Substitutions in an antibody Fv against a VOC domain-containing protein

The target, a VOC domain-containing protein: MRAKIALITVLTNKISKMKNFYTEVLGFTIKSETDGYIELVNEGVRFAICTRHIMADITDNHESFAEEHKGQAFELAFPCASAEDVKSTYHELVSKGAIPIKEPATMPWGQTTAFFADPEGNIHEIFAD

The starting Fv: VH: QVQLVQSGAEVKKPGASVKVSCKASGYTFTDYIMHWVRQAPGQGLEWVGWIFPLLDVTFYAQKFRGRVTMTRDTSISTAYMELSRLRSDDTAVYYCAREDDEVPYIVMAYWGRGTLVTVSS VL: QAVLTQPPSVSGAPGQRVTISCTGSSSYNEAGFAVHWYQQLPGTAPKLLIYGSDNRASGVPDRFSGSKSGTSASLAITGLQAEDEADYYCQSYNVSLNGQVFGGGTQLTVL

Folding the sequences together gives this model.
């Protein structure tokens, strides 16, 4: 198999709050929505939010979908136009309900980054080169 | 049904510390931000900060940084606010309040009944 | 700290319309400075009325409404009733303080 990522799905027990965060705070547009599954418009790779219950059902009730998740296994990075835009975007996101994790700072490799969490506690970043 | 049950009234001397508790029930405690808000007698509301119990992440109002610590014990679904180096102007009712179920904005949708902390010499 | 300025008091007769203003020093975009409103009846905890500047919280009568223009937000109460006598607070995010702030509160008296 020559692998390529066709779809990224973020799992949740809080589908309405996650939907509202990704649409109203992060600015995604909904491509399609069914009960417990929402696909967002995203270029290059499909992006969706899905309830953990649906994943349990289709995997014959695998216990891992009922367990409390720990730590961070992946992150998403959203580009900004400039270092100044990272700072203004960070405050805009926080004002709308993003959980602040780390304020904008210039990293040793030269990028300006800031970090926030979504309602599920997934930590993501905004950045500029 | 969301319930927030706060600890009882406290009387403290200046320079002491106080730790107020807020026991949550009727929802998954780690899923939602818990705010702390205070109100001095005859005065308005003042936001102290919040904790996200899932990540143990806190965010404190600038005025209280260095004096406030917010913690939680997930095994008993309880949030705590500790305020140190108490002054007479820290006399207030201290509320815990949980964020909304669905609204992404930072709002305080469910409130405890408050804990009176009196600081007197 | 009067980052959000409200009148200390307003009054009205039953059936009238009253408004309560909330004015901030720096509210330049609608996404960054949404204003939320709370009602506090005497001897009780606050109750969320309006969020996102103009959305009613669950169970709030439609005679309560919110609006925002620039650095100023307004809570309007139509068909004023005796039980509306309470303190009202606005709340918003503040960049300079890097956190949430409440207005000073407005005491509504129903004559």
């Amino acid at each position: 198999m020559r692998a390529k990522i066709a779809l990224i799905t973020v799992l949740t027990n809080k589908i309405s709050k996650m939907k509202n965060f990704y649409t109203e705070v992060l600015g995604f547009t909904i491509k399609s929505e069914t009960d417990g599954y929402i696909e967002l418009v995203n270029e290059g790779v499909r992006f969706a939010i899905c309830t953990r219950h649906i994943m349990a059902d289709i995997t014959d009730n695998h216990e891992s979908f009922a367990e409390e998740h720990k730590g961070q296994a992946f992150e998403l990075a959203f580009p900004c136009a400039s270092a100044e835009d990272v700072k203004s975007t960070y405050h805009e996101l926080v004002s709308k309900g993003a959980i602040p994790i780390k304020e904008p700072a210039t990293m040793p490799w030269g990028q300006t980054t800031a970090f926030f969490a979504d309602p599920e506690g997934n930590i993501h970043e905004i950045f500029a080169d | 049904q969301v319930q927030l049950v706060q600890s009882g009234a406290e009387v403290k001397k200046p320079g002491a510390s106080v730790k107020v508790s807020c026991k949550a029930s009727g929802y998954t405690f780690t899923d939602y931000i818990m705010h702390w808000v205070r109100q001095a007698p005859g005065q308005g509301l003042e936001w102290v900060g919040w904790i996200f119990p899932l990540l143990d992440v806190t965010f404190y109002a600038q005025k209280f940084r260095g004096r406030v610590t917010m913690t939680r014990d997930t095994s008993i679904s309880t949030a705590y606010m500790e305020l140190s180096r108490l002054r007479s102007d820290d006399t207030a009712v201290y509320y815990c309040a949980r964020e909304d179920d669905e609204v992404p904005y930072i709002v305080m949708a469910y409130w405890g009944r408050g804990t009176l902390v009196t600081v007197s010499s | 700290q009067a980052v959000l300025t409200q009148p200390p008091s307003v009054s009205g007769a039953p059936g009238q319309r009253v408004t309560i203003s909330c004015t901030g020093s720096s509210s330049y975009n609608e996404a960054g400075f949404a204003v939320h409103w709370y009602q506090q009846l005497p001897g009780t905890a606050p109750k969320l009325l309006i969020y996102g500047s103009d959305n009613r919280a669950s169970g709030v009568p439609d005679r309560f409404s919110g609006s925002k223009s620039g650095t100023s937000a307004s809570l309007a109460i139509t068909g004023l009733q005796a039980e509306d006598e309470a303190d009202y607070y606005c709340q918003s995010y503040n960049v300079s303080l890097n956190g949430q702030v409440f207005g000073g509160g407005t005491q509504l008296t129903v004559l």

Antibody residues are marked HC (heavy chain) or LC (light chain) and numbered sequentially along each chain. Unmarked residues belong to the target. The site includes a polar patch around K14, K17 and N20, a helix running through H91 to K96, a hydrophobic strand at I99, P100 and I101, and a turn around E120. All structures and effects on binding are a model's plausible predictions, and none is measured. Each step modifies the working design, the best variant so far.

Step 1 pairs HC D31Y with HC D100W. Judged against the starting design, the pair confers greatly diminished predicted binding. The aspartates hydrogen-bond through their backbones to K14 and K17, respectively. Bulky neutral rings may suit these lysines poorly, but the variant cannot be placed reliably on the target.

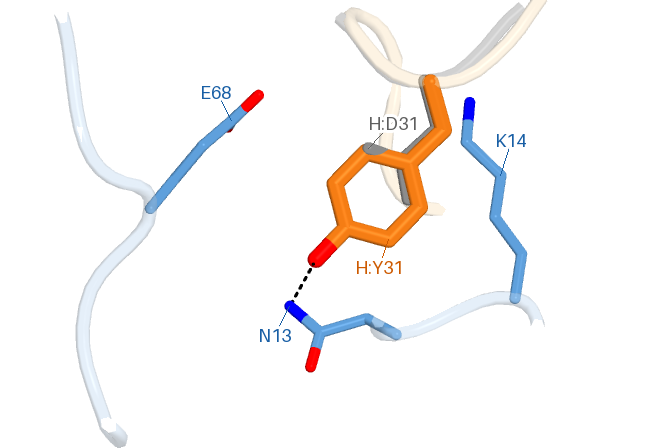
HC D31Y near N13, K14 and E68, with the old side chain gray, the new one orange and the target's residues blue. Only one of the repeated predictions is pictured each time, with dashes for its possible hydrogen bonds; some don't hold up in repeat predictions, and the text doesn't count them.

Step 2 combines HC E99R and HC Y105F. This variant is a weaker predicted binder. HC E99 forms a salt bridge with K17, and HC Y105 rests against K96. The new contacts are uncertain. Repulsion between arginine and K17 is plausible, though the substitutions are not separated.

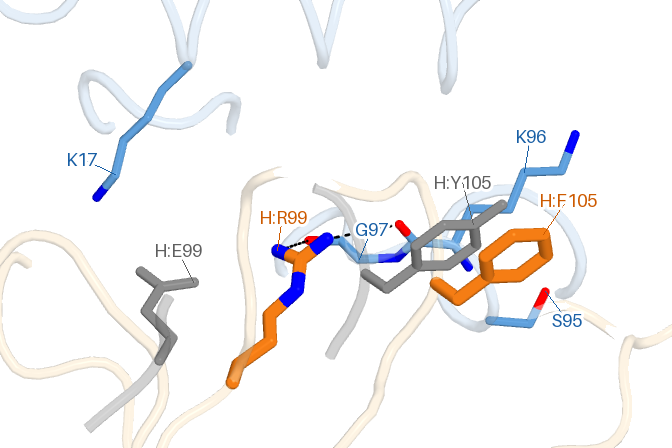
HC E99R and HC Y105F with K17, S95, K96 and G97.

Once HC L54K is introduced in step 3, the modelled interaction strengthens. The leucine, in CDR-H2, only grazes E120 and G121. Lysine forms a salt bridge with E120 and a hydrogen bond to its backbone, which probably explains the gain. HC Y32 also settles against K17. HC L54K is carried forward.

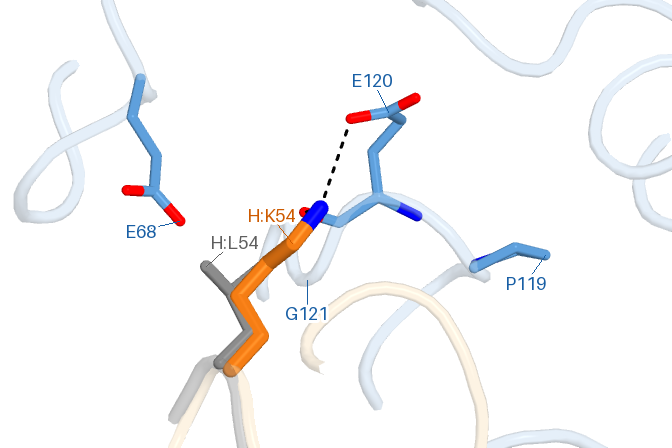
HC L54K with E68, P119, E120 and G121.

In step 4, the HC Y105W variant should bind about as well as the working design. Either residue lies against K96 and shares a backbone-to-backbone hydrogen bond with it, so the larger ring apparently adds little, even with HC L55 now reaching I123. Tyrosine stays.

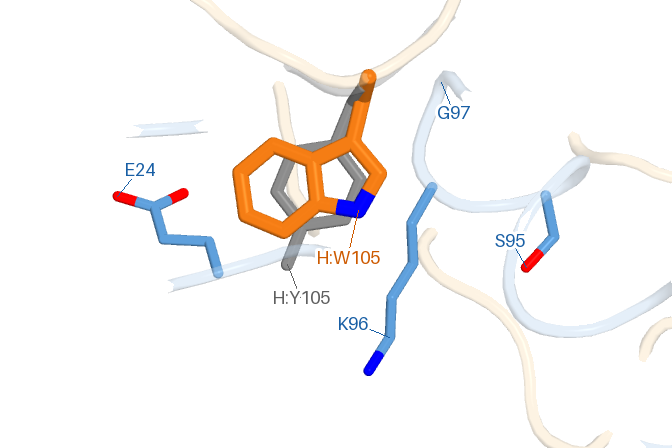
HC Y105W with E24, S95, K96 and G97.

Step 5 joins HC L55W and HC E102R. Together they confer greatly diminished predicted binding. HC L55 normally sits against G121, while HC E102 touches S16 and bonds through its backbone to N20. No dependable arrangement emerges for the variant. Crowding at the turn or added positive charge near K17 could be responsible.

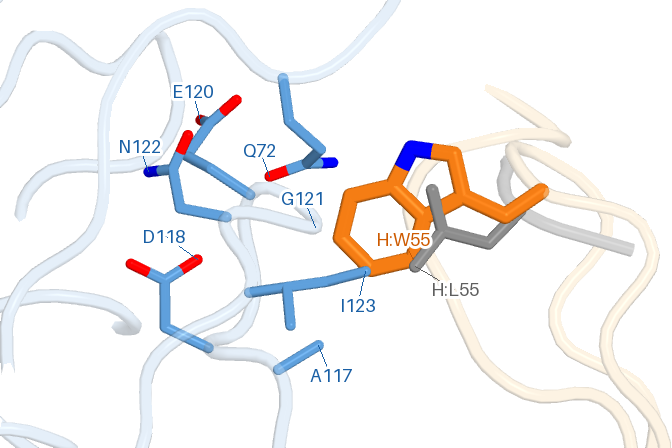
HC L55W, overlaid on the working design's pose, near D118, E120, G121 and I123.

In step 6, the HC E99Y variant is a much weaker predicted binder. Its placement is uncertain, but tyrosine cannot form the salt bridge with K17. Together with step 2, this suggests that this CDR-H3 position needs a negative charge.

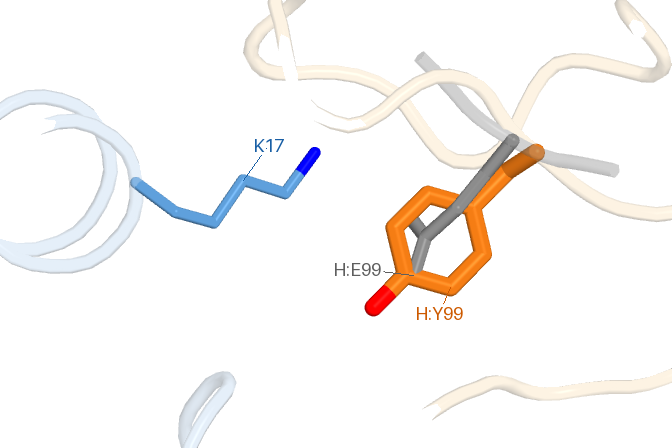
HC E99Y beside K17.

Once HC Y32D is introduced in step 7, the modelled interaction weakens sharply. This CDR-H1 tyrosine lies against K14 and K17 and hydrogen-bonds to K14. Aspartate forms a salt bridge with K17, and HC D31 gains one with K14, but CDR-H3 loses contacts with S16, N20 and E24. Charge pairing seems a poor replacement for the ring's packing.

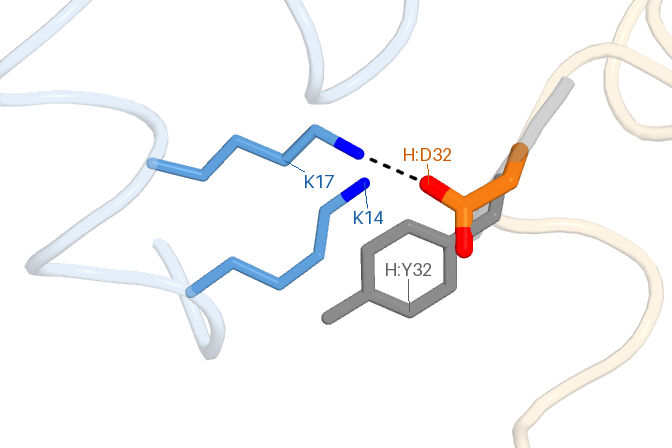
HC Y32D beside K14 and K17.

In step 8, the HC D100I variant should bind less tightly than the working design. The backbone hydrogen bond to K17 gives way to a glancing contact. HC V103 also loses its bond to K17, and packing on N20 and K96 is lost, so aspartate may help shape CDR-H3.

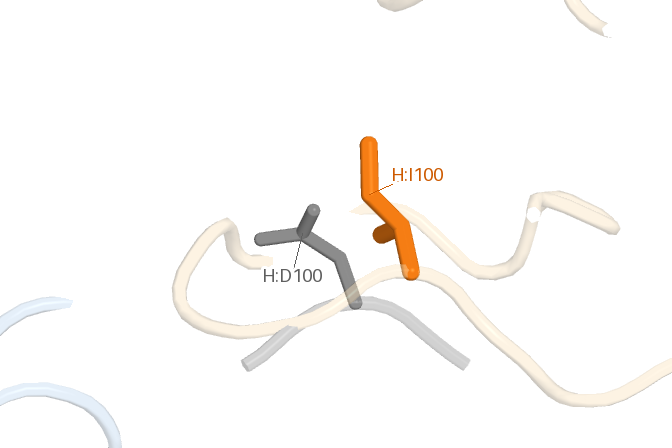
The side chains exchanged in HC D100I.

In step 9, HC D101Y confers greatly diminished predicted binding. The aspartate only brushes K17, and the variant has no reliable placement, so the contacts do not explain the size of the loss.

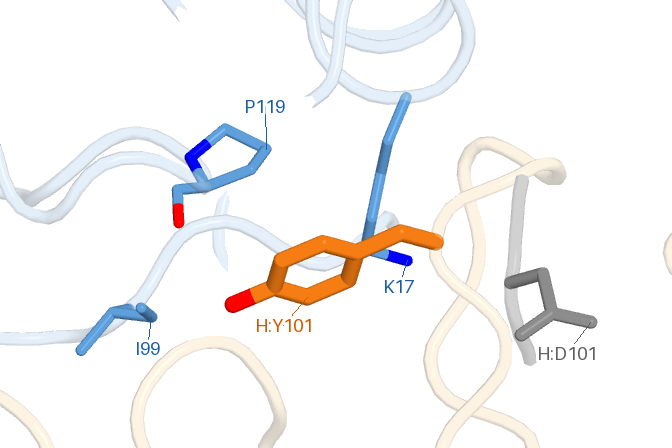
HC D101Y, overlaid on the working design's pose, with K17, I99 and P119.

Step 10 combines HC I106K and LC G32V. This variant is a stronger predicted binder. Like isoleucine, the CDR-H3 lysine touches G97, but it also hydrogen-bonds to the backbone of V94 and A98, and carbonyls near a helix end generally suit an amino group. HC L55 gains contact with I123. Neither residue at LC position 32 holds a steady target contact, which makes lysine the likelier contributor without excluding an indirect effect of valine. Both substitutions are carried forward.

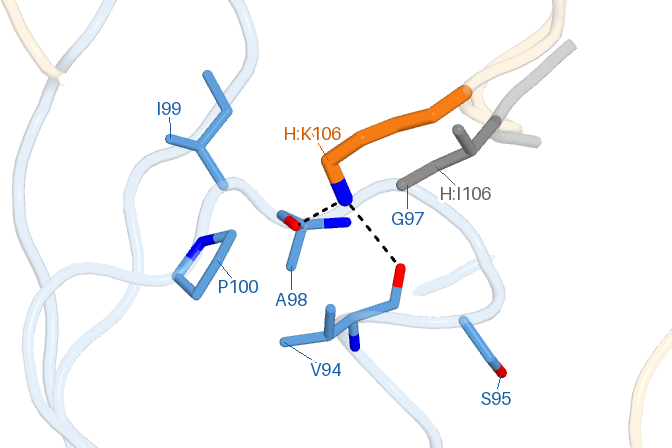
HC I106K with V94, G97, A98 and I99.

Once HC Y32G and HC D100T are introduced in step 11, the modelled interaction weakens sharply. Both new residues merely skim K17, giving up the ring's packing on both lysines and the aspartate's backbone bond. HC D101 gains a salt bridge with K17, but other contacts with S16, K17 and I99 disappear. The result agrees with steps 7 and 8.

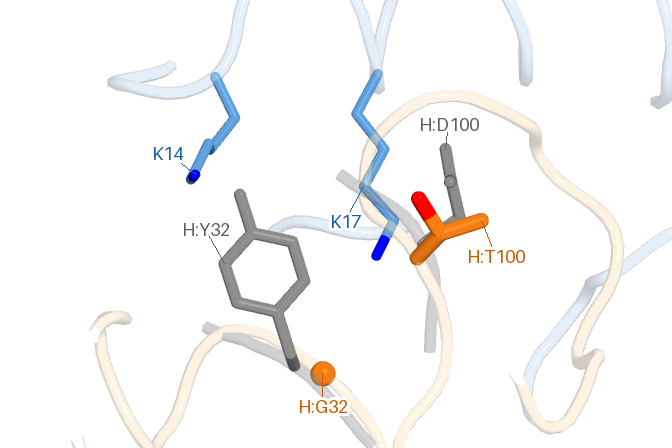
HC Y32G and HC D100T with K14 and K17.

In step 12, the LC V95P variant should bind far less tightly than the working design. Proline touches H91 as valine does, yet HC L55 and HC V57 lose contact with I123 and I101, respectively. Its constrained backbone may reshape CDR-L3 and shift how the Fv sits.

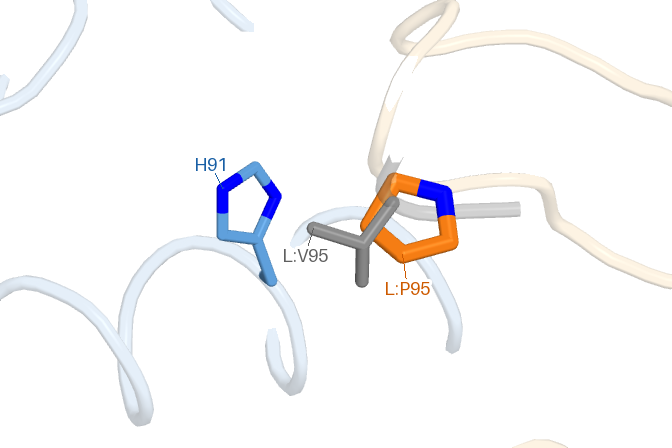
LC V95P beside H91.

Judged against the working design, LC Q100F in step 13 confers improved predicted binding. The CDR-L3 glutamine has no lasting target contact, whereas phenylalanine rests on S95, and HC F59 now meets V94. HC K106 loses its bonds to V94 and A98, approaches the like-charged K17 and touches I99, which HC W50 leaves. Fuller packing along the helix presumably outweighs the losses. LC Q100F is carried forward.

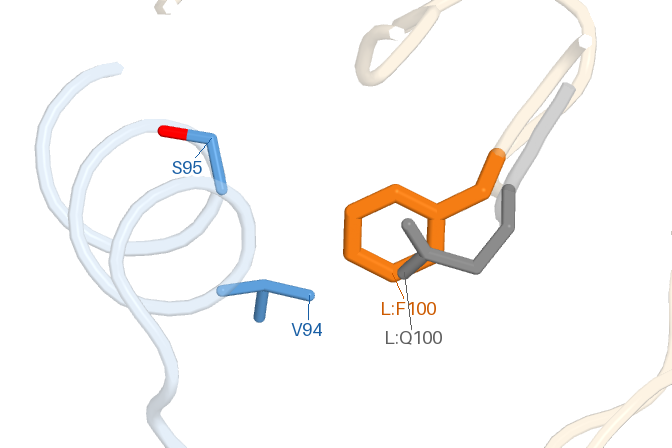
LC Q100F beside V94 and S95.

Step 14 pairs HC V103G with LC V95P. This variant is a weaker predicted binder. Proline still meets H91, while glycine only grazes N20, and the backbone bonds from HC positions 100 and 103 to K17 vanish. New contacts, including a salt bridge from HC K54 to E68, apparently do not compensate. Glycine's own effect is unclear, since proline alone is already costly in step 12.

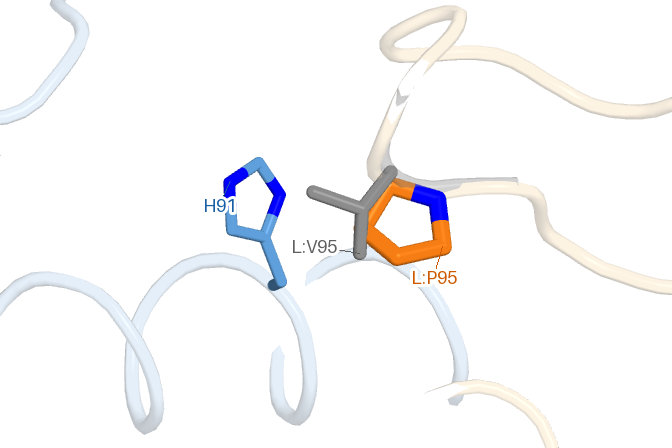
LC V95P, from the paired variant, beside H91.

Once LC Y93R is introduced in step 15, the modelled interaction weakens sharply. This CDR-L3 tyrosine covers H91, V94 and S95 and hydrogen-bonds to H91. The variant's contacts are unresolved, but a flexible, charged arginine probably cannot reproduce that flat fit.

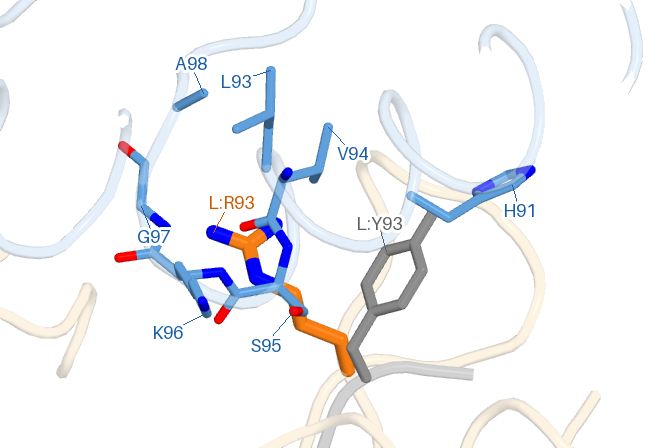
LC Y93R, overlaid on the working design's pose, near H91, V94, S95 and K96.

Step 16 combines LC Y93F and LC V95H. The variant should bind far less tightly than the working design. Phenylalanine keeps V94 and S95 but loses both packing and hydrogen bonding with H91, which histidine touches in place of valine. HC K106 also leaves I99. The missing hydroxyl may matter, although histidine could share the responsibility.

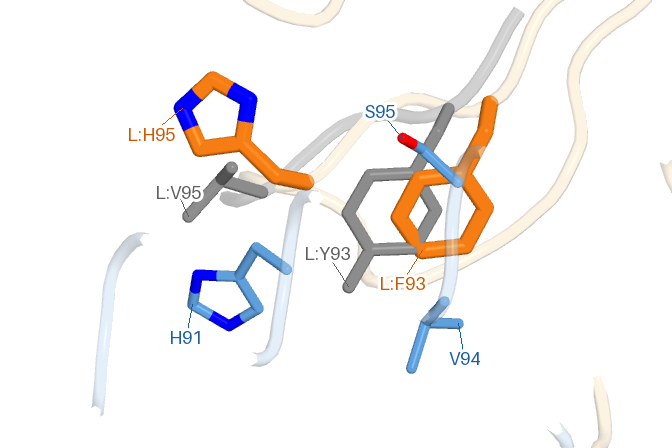
LC Y93F and LC V95H with H91, V94 and S95.

The best design overall carries HC L54K, HC I106K, LC G32V and LC Q100F. Its interface is modelled with confidence, and it is predicted to bind far better than the start.

Its sequence: VH: QVQLVQSGAEVKKPGASVKVSCKASGYTFTDYIMHWVRQAPGQGLEWVGWIFPKLDVTFYAQKFRGRVTMTRDTSISTAYMELSRLRSDDTAVYYCAREDDEVPYKVMAYWGRGTLVTVSS VL: QAVLTQPPSVSGAPGQRVTISCTGSSSYNEAVFAVHWYQQLPGTAPKLLIYGSDNRASGVPDRFSGSKSGTSASLAITGLQAEDEADYYCQSYNVSLNGFVFGGGTQLTVL

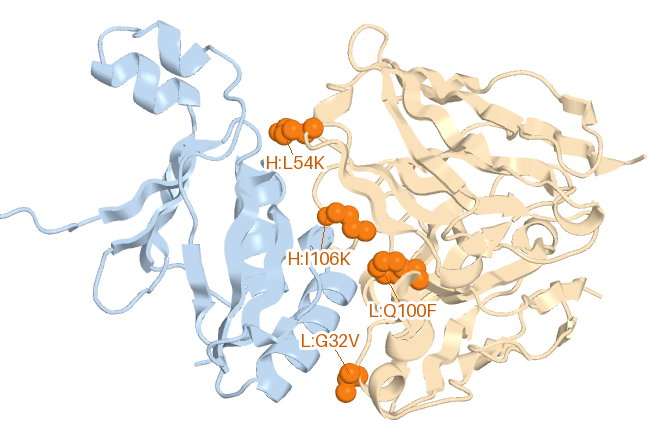
The whole final complex, with the target pale blue, the Fv pale orange and the side chains that differ from the start as orange spheres.

Around K14 and K17, the predictions favor an aromatic HC Y32, an acidic HC E99 to pair with K17, and aspartates at HC positions 100 and 101. Opposite E120, they favor a positive HC K54. Along the helix they favor rings: LC Y93, with its hydrogen bond to H91, and LC F100 against S95. HC K106 near the helix end is also favored, though only tested alongside LC G32V. Hydrophobic HC I33, HC F52, HC V57 and HC F59 cover the strand from I99 to I101, with no alternatives tested, while HC position 105 accepts tyrosine or tryptophan.

The predictions disfavor replacing the CDR-H3 acids with bulky or positive residues, trading HC Y32 or LC Y93 for a charged side chain, and placing proline at LC position 95. Added charge appears most useful where it reaches a partner on the target without sacrificing existing packing.